Q: The target is a Knr4/Smi1-like domain-containing protein from Bacillales: MEIQKESIIYPIPDKNLITRVEESFEIKFPIDFTDFILKNNGAVPITGFFQYKSNRYVVDRFLCLLDNPGENDRGMYDIKVVFSQLDERIISDEDSTGAELVPFTALFAGNFVCLDYSESKTNPTICIWYNEDSGEFEPVTEKIADNVNDFLSMLEE

The starting antibody Fv, with each chain numbered sequentially, is: VH: EVQLVQSGAEVKKPGASVKVSCKASGYFLIILLLHWVRQAPGQGLEWIGGIYGYSGKAVYRRKFQGRVTMTADTSTSTVYMELSSLRSEDTAVYYCARDRFIRRSLVWGQGTLVTVSS VL: DVQVTQSPSSLSASVGDRVTITCRSSQSLLSSNGKNWLSWYLHKPGKAPQLLIYEASNRFSGVPDRFSGSGSGTDFTLTISSLQPEDFATYYCMQGLTKRITFGQGTKVEIK

The two are predicted to dock like this:
């Protein structure tokens, strides 16, 4: 897995920021995710596509963690910002059914690769969140990997 | 440690307004839905409304529509509830509460006593 | 709006008693993801409400195992298997299915 180094979004998150994000979501990030974000915060991969079953997916970029995304020119790529936008889209004005999905990779066509916490707060699986198909009360998802490292190993040029 | 810390007690006259603050120290307000709930003397818990920290979009209980305004300040991780045209029946303890991962369960602030009397 | 109704409004009990409180919702609280968005809170005068049970049946961290929640859809139960002196309080159920959350009217558990 290779990235465009100049696309990394600064500042790189520290342990304190990661802990505060975990506490705010009430989840635990797996170690392979935290290793990934520390190296690749918001980067654009050179190895930017993968296949799953009969479909080909193109990575737009990885998302980032920022302490104050509102004061950063790249703040729109912050995981918390993207999560809030996605979660608010699937909730009707009268009925709210949120998602237990934390996006970390943006795909072309407006879809996202996510940590899926629906079964465990500590051991998430990896899924695609089909955002455009999910507009009406529940996310449309497809599991693609057991962990972040397995997902990253799927990426090719 | 994450916590919700509310502003201090208030005494108001009928017809006035009150603005209560709730600081979400240690939380990222932008991923939270914060609710305001009150309890008048001898009464149960009553939902007033809620606000999304990211968008600032609020949903109010219909009973309070037109008298309540909720705002969020992400730079200070603080939400506000302002209740106008106060009446004696608005005397209550006002709580802010965060919703864990939206709609799951509430973690509560310490409460703010608002007393409305002539 | 989704309404939730508790029963009873109050009860008197002794230490060691089994206590059962029910909560009925005007519509199903079972969401499409298979979870029931019903929670239970303990409330004592002068203190903030405390979460006991979330998702109908899951105990919150630090809550004693004498507290249990059950039910699905529209009918839910909080059970205290052996009442302790610190359990005399008012209990509330809450629906969290909608962003317009609502509480039951409360159940006051008093010493007999």
């Amino acid at each position: 897995m290779e990235i465009q180094k100049e696309s990394i979004i600064y500042p790189i998150p520290d342990k304190n920021l990661i802990t505060r994000v975990e506490e705010s979501f009430e989840i635990k990030f797996p170690i392979d995710f935290t290793d990934f974000i520390l190296k690749n915060n918001g980067a654009v991969p050179i190895t930017g596509f993968f296949q799953y079953k009969s479909n080909r997916y193109v990575v737009d970029r990885f998302l980032c963690l920022l302490d104050n995304p509102g004061e950063n020119d790249r703040g729109m790529y912050d995981i918390k910002v993207v999560f809030s936008q996605l979660d608010e889209r699937i909730i009707s004005d009268e009925d709210s059914t949120g998602a237990e999905l934390v996006p970390f990779t943006a795909l072309f066509a407006g879809n996202f690769v996510c940590l899926d916490y629906s079964e465990s707060k500590t051991n998430p699986t990896i899924c695609i969140w089909y955002n455009e198909d999910s507009g009406e009360f529940e996310p449309v998802t497809e599991k693609i990997a057991d962990n972040v490292n397995d997902f990253l190993s799927m990426l090719e040029e | 440690e994450v916590q919700l810390v509310q502003s201090g007690a208030e005494v108001k006259k009928p017809g006035a307004s009150v603005k209560v603050s709730c600081k979400a120290s240690g939380y990222f307000l932008i991923i939270l839905l914060l609710h305001w709930v009150r309890q008048a003397p001898g009464q149960g818990l009553e939902w007033i409304g809620g606000i999304y920290g990211y968008s600032g979009k609020a949903v109010y209980r219909r009973k309070f529509q037109g008298r309540v305004t909720m705002t969020a300040d992400t730079s200070t991780s603080t939400v506000y509830m302002e209740l106008s045209s106060l009446r004696s029946e608005d005397t209550a303890v006002y709580y802010c509460a965060r919703d864990r991962f939206i709609r799951r369960s509430l973690v509560w602030g310490q409460g703010t006593l608002v007393t409305v009397s002539s | 709006d989704v309404q939730v109704t508790q029963s009873p409004s109050s009860l008197s009990a002794s230490v060691g008693d089994r206590v059962t409180i029910t909560c009925r919702s005007s519509q199903s609280l079972l969401s499409s993801n298979g979870k029931n968005w019903l929670s239970w809170y303990l409330h004592k005068p002068g203190k903030a409400p405390q979460l006991l049970i979330y998702e109908a049946s899951n105990r919150f961290s630090g809550v004693p195992d004498r507290f249990s929640g059950s039910g699905s859809g529209t009918d839910f139960t909080l059970t205290i298997s052996s009442l302790q002196p610190e359990d005399f309080a008012t209990y509330y159920c809450m629906q969290g299915l909608t962003k317009r959350i609502t509480f039951g009217q409360g159940t006051k558990v008093e010493i007999k």

A: All structures and binding effects here are computed, and would need experiments to confirm them.

Q: The first candidate is heavy F28Y + heavy Y54G + light L97Y. Heavy Phe28 rests against target Leu17, Arg20, Val21, Ser24 and Lys80, heavy Tyr54 meets target Val81, Ser84 and Gln85, and light Leu97 shares a backbone hydrogen bond with target Ser96. Is affinity left intact?

A: No, predicted affinity drops sharply, and no reliable complex emerges. Glycine removes a packing ring and tyrosine's hydroxyl may crowd heavy position 28, but the effects cannot be separated.

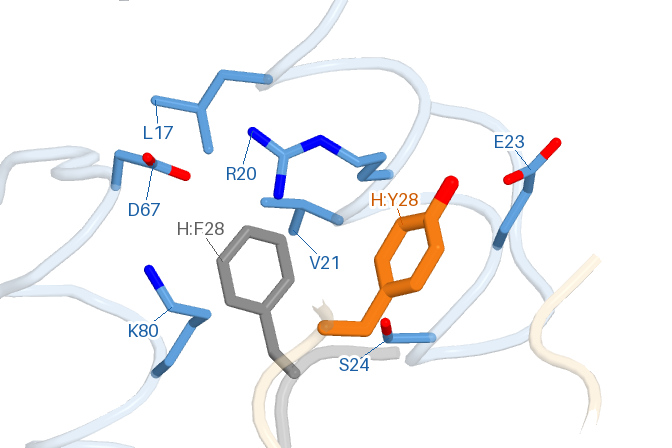
Heavy F28Y near target Leu17, Val21 and Lys80, with the old side chain gray, the new one orange and target residues blue. In every panel, a dashed line is a polar contact in that particular model; the text follows the consensus of the predictions, so the two can differ.

Q: Heavy Tyr27 touches target Ser24, while heavy Arg100 and light Arg100 form salt bridges with target Glu26 and Glu94, respectively. Would heavy Y27F + heavy R100E + light R100H make the complex more or less stable?

A: Much less stable, by prediction, with no settled binding position. Losing both positive charges is a plausible cause, especially as glutamate could repel target Glu26.

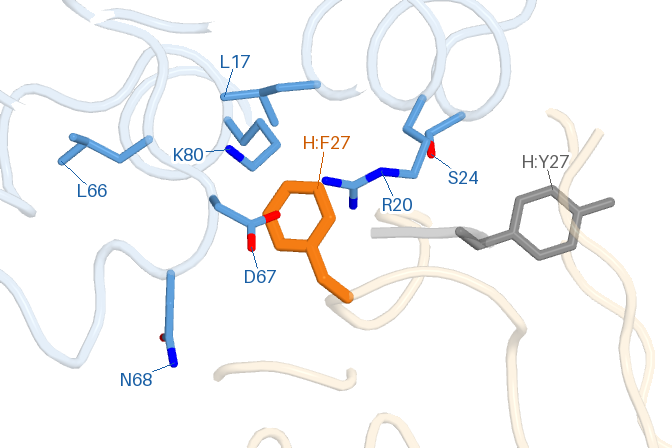
Heavy Y27F near target Arg20 and Ser24.

Q: Light Lys99 hydrogen-bonds to the backbone of target Ser92 and Asp93, and through its own backbone to target Ser96. What happens to binding with light K99H?

A: Predicted binding falls steeply, and the antibody cannot be placed with confidence. Histidine, shorter and mostly neutral, probably cannot reach the backbone oxygens as lysine does.

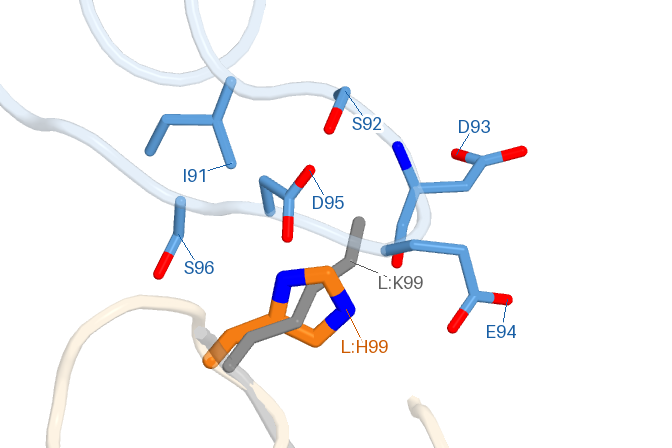
Light K99H near target Ser92, Asp93 and Ser96.

Q: Heavy Tyr52 lies against target Glu88, heavy Ile102 has no steady partner, and light Leu97 bonds to target Ser96. Does heavy Y52F + heavy I102L + light L97Y leave affinity intact?

A: Predicted affinity actually increases, and all three edits enter the baseline. Heavy Phe52 now meets target Ile91, heavy Leu102 meets target Glu100, and light Tyr97 meets target Thr97. Heavy Arg103 also gains contact with target Lys121. Better packing seems likely, though no single edit can take the credit.

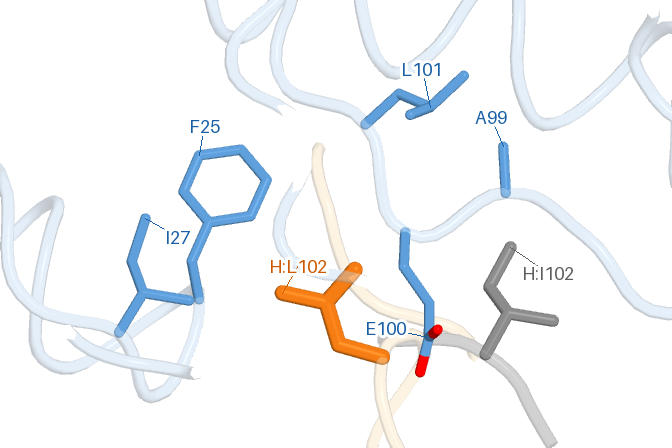
Heavy I102L near target Ile27 and Glu100.

Q: Heavy Phe28 sits against the helix bearing target Val21, while heavy Arg104 and light Ser31 only graze target Thr97. Is the complex more or less stable with heavy F28V + heavy R104D + light S31I?

A: Far less stable in the prediction, which finds no dependable arrangement. Valine may be too small to replace the ring, and aspartate may be unwelcome beside an acidic target loop.

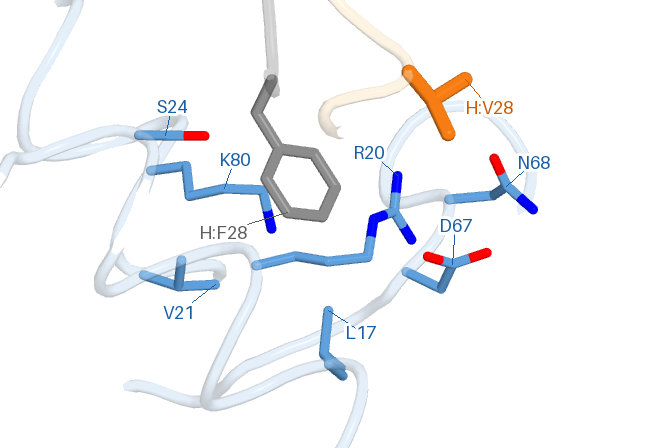
Heavy F28V near target Leu17, Val21 and Ser24.

Q: Heavy Arg103 touches target Lys121, although both are positive. Suppose heavy R103T goes in. What happens to binding?

A: Computed binding decreases greatly, leaving no trustworthy complex. The contacts do not readily explain this, since the edit removes a possible repulsion.

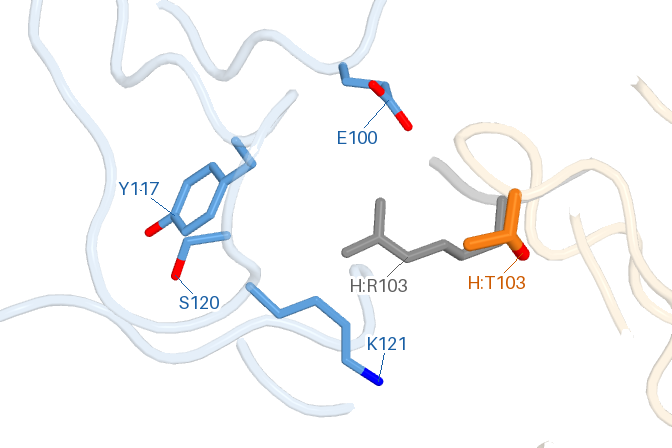
Heavy R103T near target Glu100 and Lys121.

Q: Consider heavy F28P + heavy R100P + light Y54K. Heavy Phe28 covers its helical patch, heavy Arg100 pairs with target Glu26, and framework residue light Tyr54 has no regular target contact. Does affinity hold?

A: No, modelled affinity drops heavily, with no clear docking position. The ring and salt bridge are both removed, and the prolines could distort their loops.

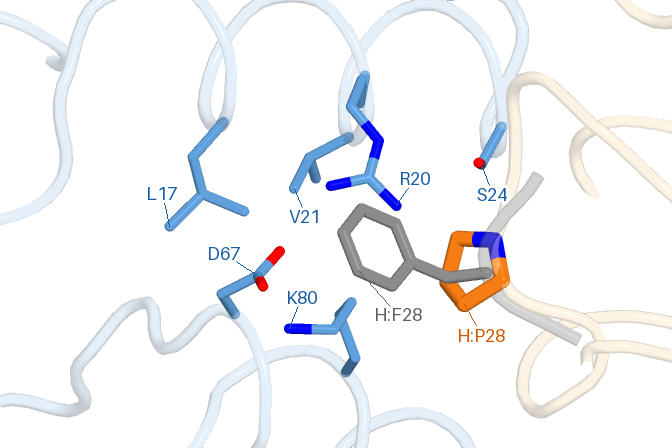
Heavy F28P near target Arg20, Val21 and Ser24.

Q: Heavy F28Y + heavy R100N + heavy L102R replaces that same ring and arginine, plus the leucine touching target Glu100. Would the complex be more or less stable?

A: It is predicted to be much less stable, and its geometry is uncertain. Asparagine cannot keep the salt bridge to target Glu26, though either of the larger replacements might also fit poorly.

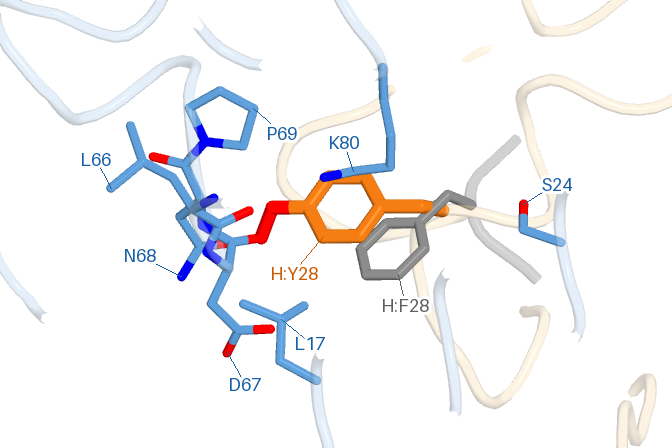
Heavy F28Y near target Leu17, Ser24 and Lys80.

Q: Heavy Tyr54 lies along a helix and hydrogen-bonds to target Gln85, while heavy Leu102 and light Tyr97 touch target Glu100 and Thr97. What does heavy Y54Q + heavy L102K + light Y97N do to binding?

A: Expected binding decreases sharply, and no convincing fit appears. Exchanging these packing side chains for polar ones probably costs more than lysine could gain near target Glu100.

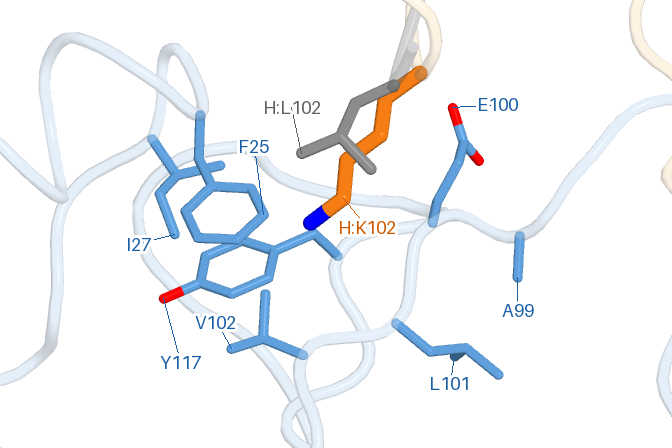
Heavy L102K near target Ile27, Glu100 and Tyr117.

Q: Heavy F28D alone changes the ring beside target Leu17, Arg20, Val21 and Lys80. Is affinity preserved?

A: No, predicted affinity plunges, and the new contacts cannot be assigned. Despite its positive residues, this patch apparently needs nonpolar bulk more than an opposite charge.

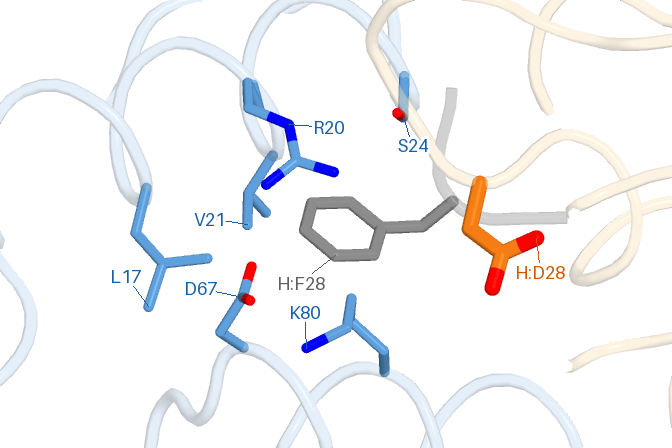
Heavy F28D near target Arg20, Val21 and Lys80.

Q: Heavy Asp99, in CDR-H3, has no lasting contact with the target. Would heavy D99R make the complex more or less stable?

A: Far more stable, by prediction, so the edit joins the baseline. Heavy Arg99 forms a salt bridge with target Asp87 and hydrogen-bonds to the backbone of target Thr97. Heavy Phe101 gains packing against target Ile27, Glu100 and Leu101, while heavy Arg100 and Arg103 lose theirs against target Glu26 and Lys121. Reversing the charge likely suits this acidic region and reseats the loop.

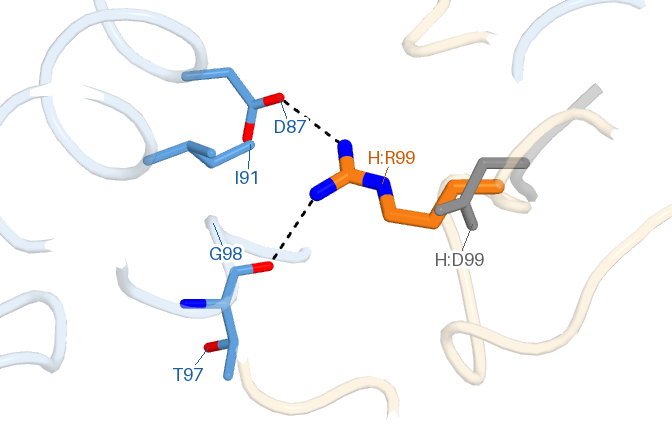
Heavy D99R near target Asp87 and Thr97.

Q: Heavy Phe28 still spans its patch from target Leu17 to Lys80, whereas heavy Leu29 and light Ile101 lack steady target contacts. Does heavy F28I + heavy L29F + light I101V leave affinity intact?

A: No, predicted affinity drops. Heavy Ile28 touches only target Ser24, and the other two new residues find no steady partner. Heavy Tyr27 picks up target Arg20, Val21 and Ser24, but heavy Tyr54 loses target Ser84 and Gln85. The neighboring ring seems to compensate only partly for the missing phenylalanine.

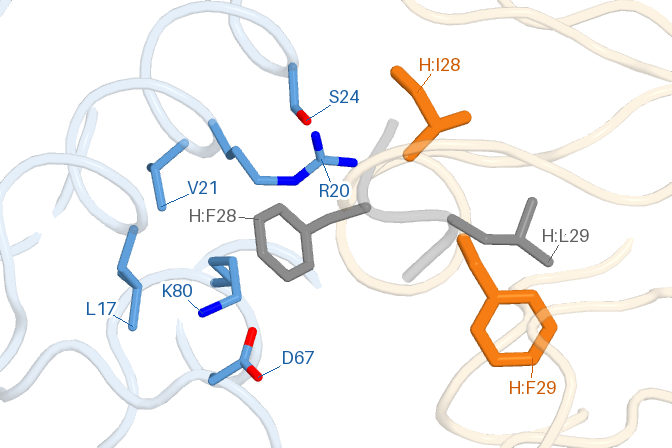
Heavy F28I + heavy L29F near target Arg20, Val21 and Ser24.

Q: Heavy Phe101 nestles among target Phe25, Ile27, Phe83, Glu100, Leu101, Val102 and Tyr117. What happens to binding with heavy F101T?

A: Modelled binding decreases greatly, without a well-defined complex. Threonine is probably too small and polar for this largely hydrophobic pocket.

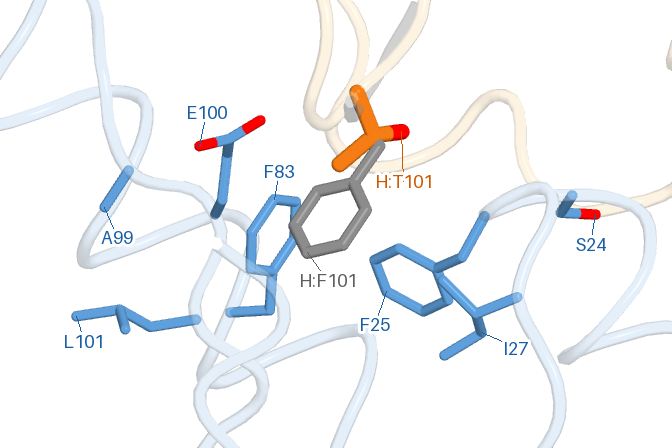
Heavy F101T near target Phe25, Ile27 and Phe83.

Q: Heavy Leu102 now contacts target Ile27, Glu100, Tyr117 and Lys121. Does affinity hold with heavy L102D?

A: No, computed affinity falls far below the baseline, and the placement becomes unreliable. Aspartate likely sacrifices nonpolar packing while repelling target Glu100.

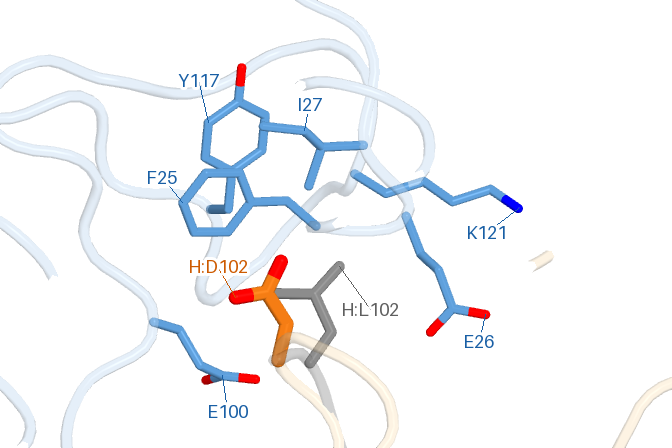
Heavy L102D near target Ile27, Glu100 and Tyr117.

Q: Heavy Ser55 hydrogen-bonds to target Glu88. With heavy S55M, would the complex be more or less stable?

A: Much less stable, according to the prediction, with no credible bound structure. Methionine cannot donate that hydrogen bond, and its extra length may crowd the site.

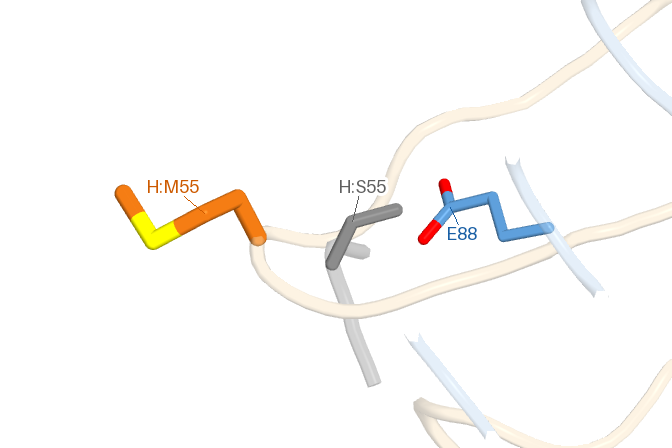
Heavy S55M near target Glu88.

Q: Which design comes out best overall?

A: The one carrying heavy Y52F + heavy D99R + heavy I102L + light L97Y, which is predicted to bind far better than the start and has a confidently modelled interface. Its sequence is: VH: EVQLVQSGAEVKKPGASVKVSCKASGYFLIILLLHWVRQAPGQGLEWIGGIFGYSGKAVYRRKFQGRVTMTADTSTSTVYMELSSLRSEDTAVYYCARRRFLRRSLVWGQGTLVTVSS VL: DVQVTQSPSSLSASVGDRVTITCRSSQSLLSSNGKNWLSWYLHKPGKAPQLLIYEASNRFSGVPDRFSGSGSGTDFTLTISSLQPEDFATYYCMQGYTKRITFGQGTKVEIK

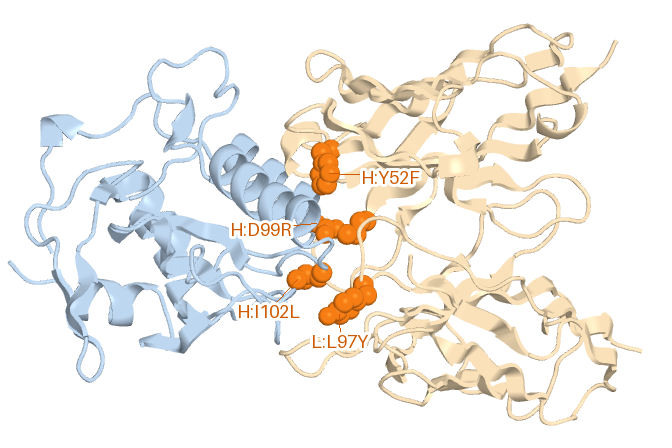
The whole final complex, with the target pale blue, the binder pale orange and side chains that differ from the start as orange spheres.

Q: What does this target want from a binder?

A: The predictions favor nonpolar anchors surrounded by positive charges. Heavy Phe28 covers the patch around target Val21, heavy Phe101 fills the pocket by target Phe25 and Phe83, and heavy Leu102 packs alongside. Heavy Ile30, Ile31, Phe52 and Tyr54 extend the contact over the target's helices, while light Tyr97 meets the loop at target Thr97.

For the acidic surface, they favor arginine at heavy position 99, facing target Asp87. Heavy Arg98 and Arg100 pair with target Glu26, and light Lys35 with target Glu100. Hydrogen-bond donors also appear important: a small one at heavy Ser55 and a long, charged one at light Lys99.

They disfavor shrinking the anchors or making them acidic, and every candidate replacing heavy Phe28 fares worse, though most carry other edits too. They also favor keeping heavy Arg103, so a nearby like charge is not enough reason to remove a residue.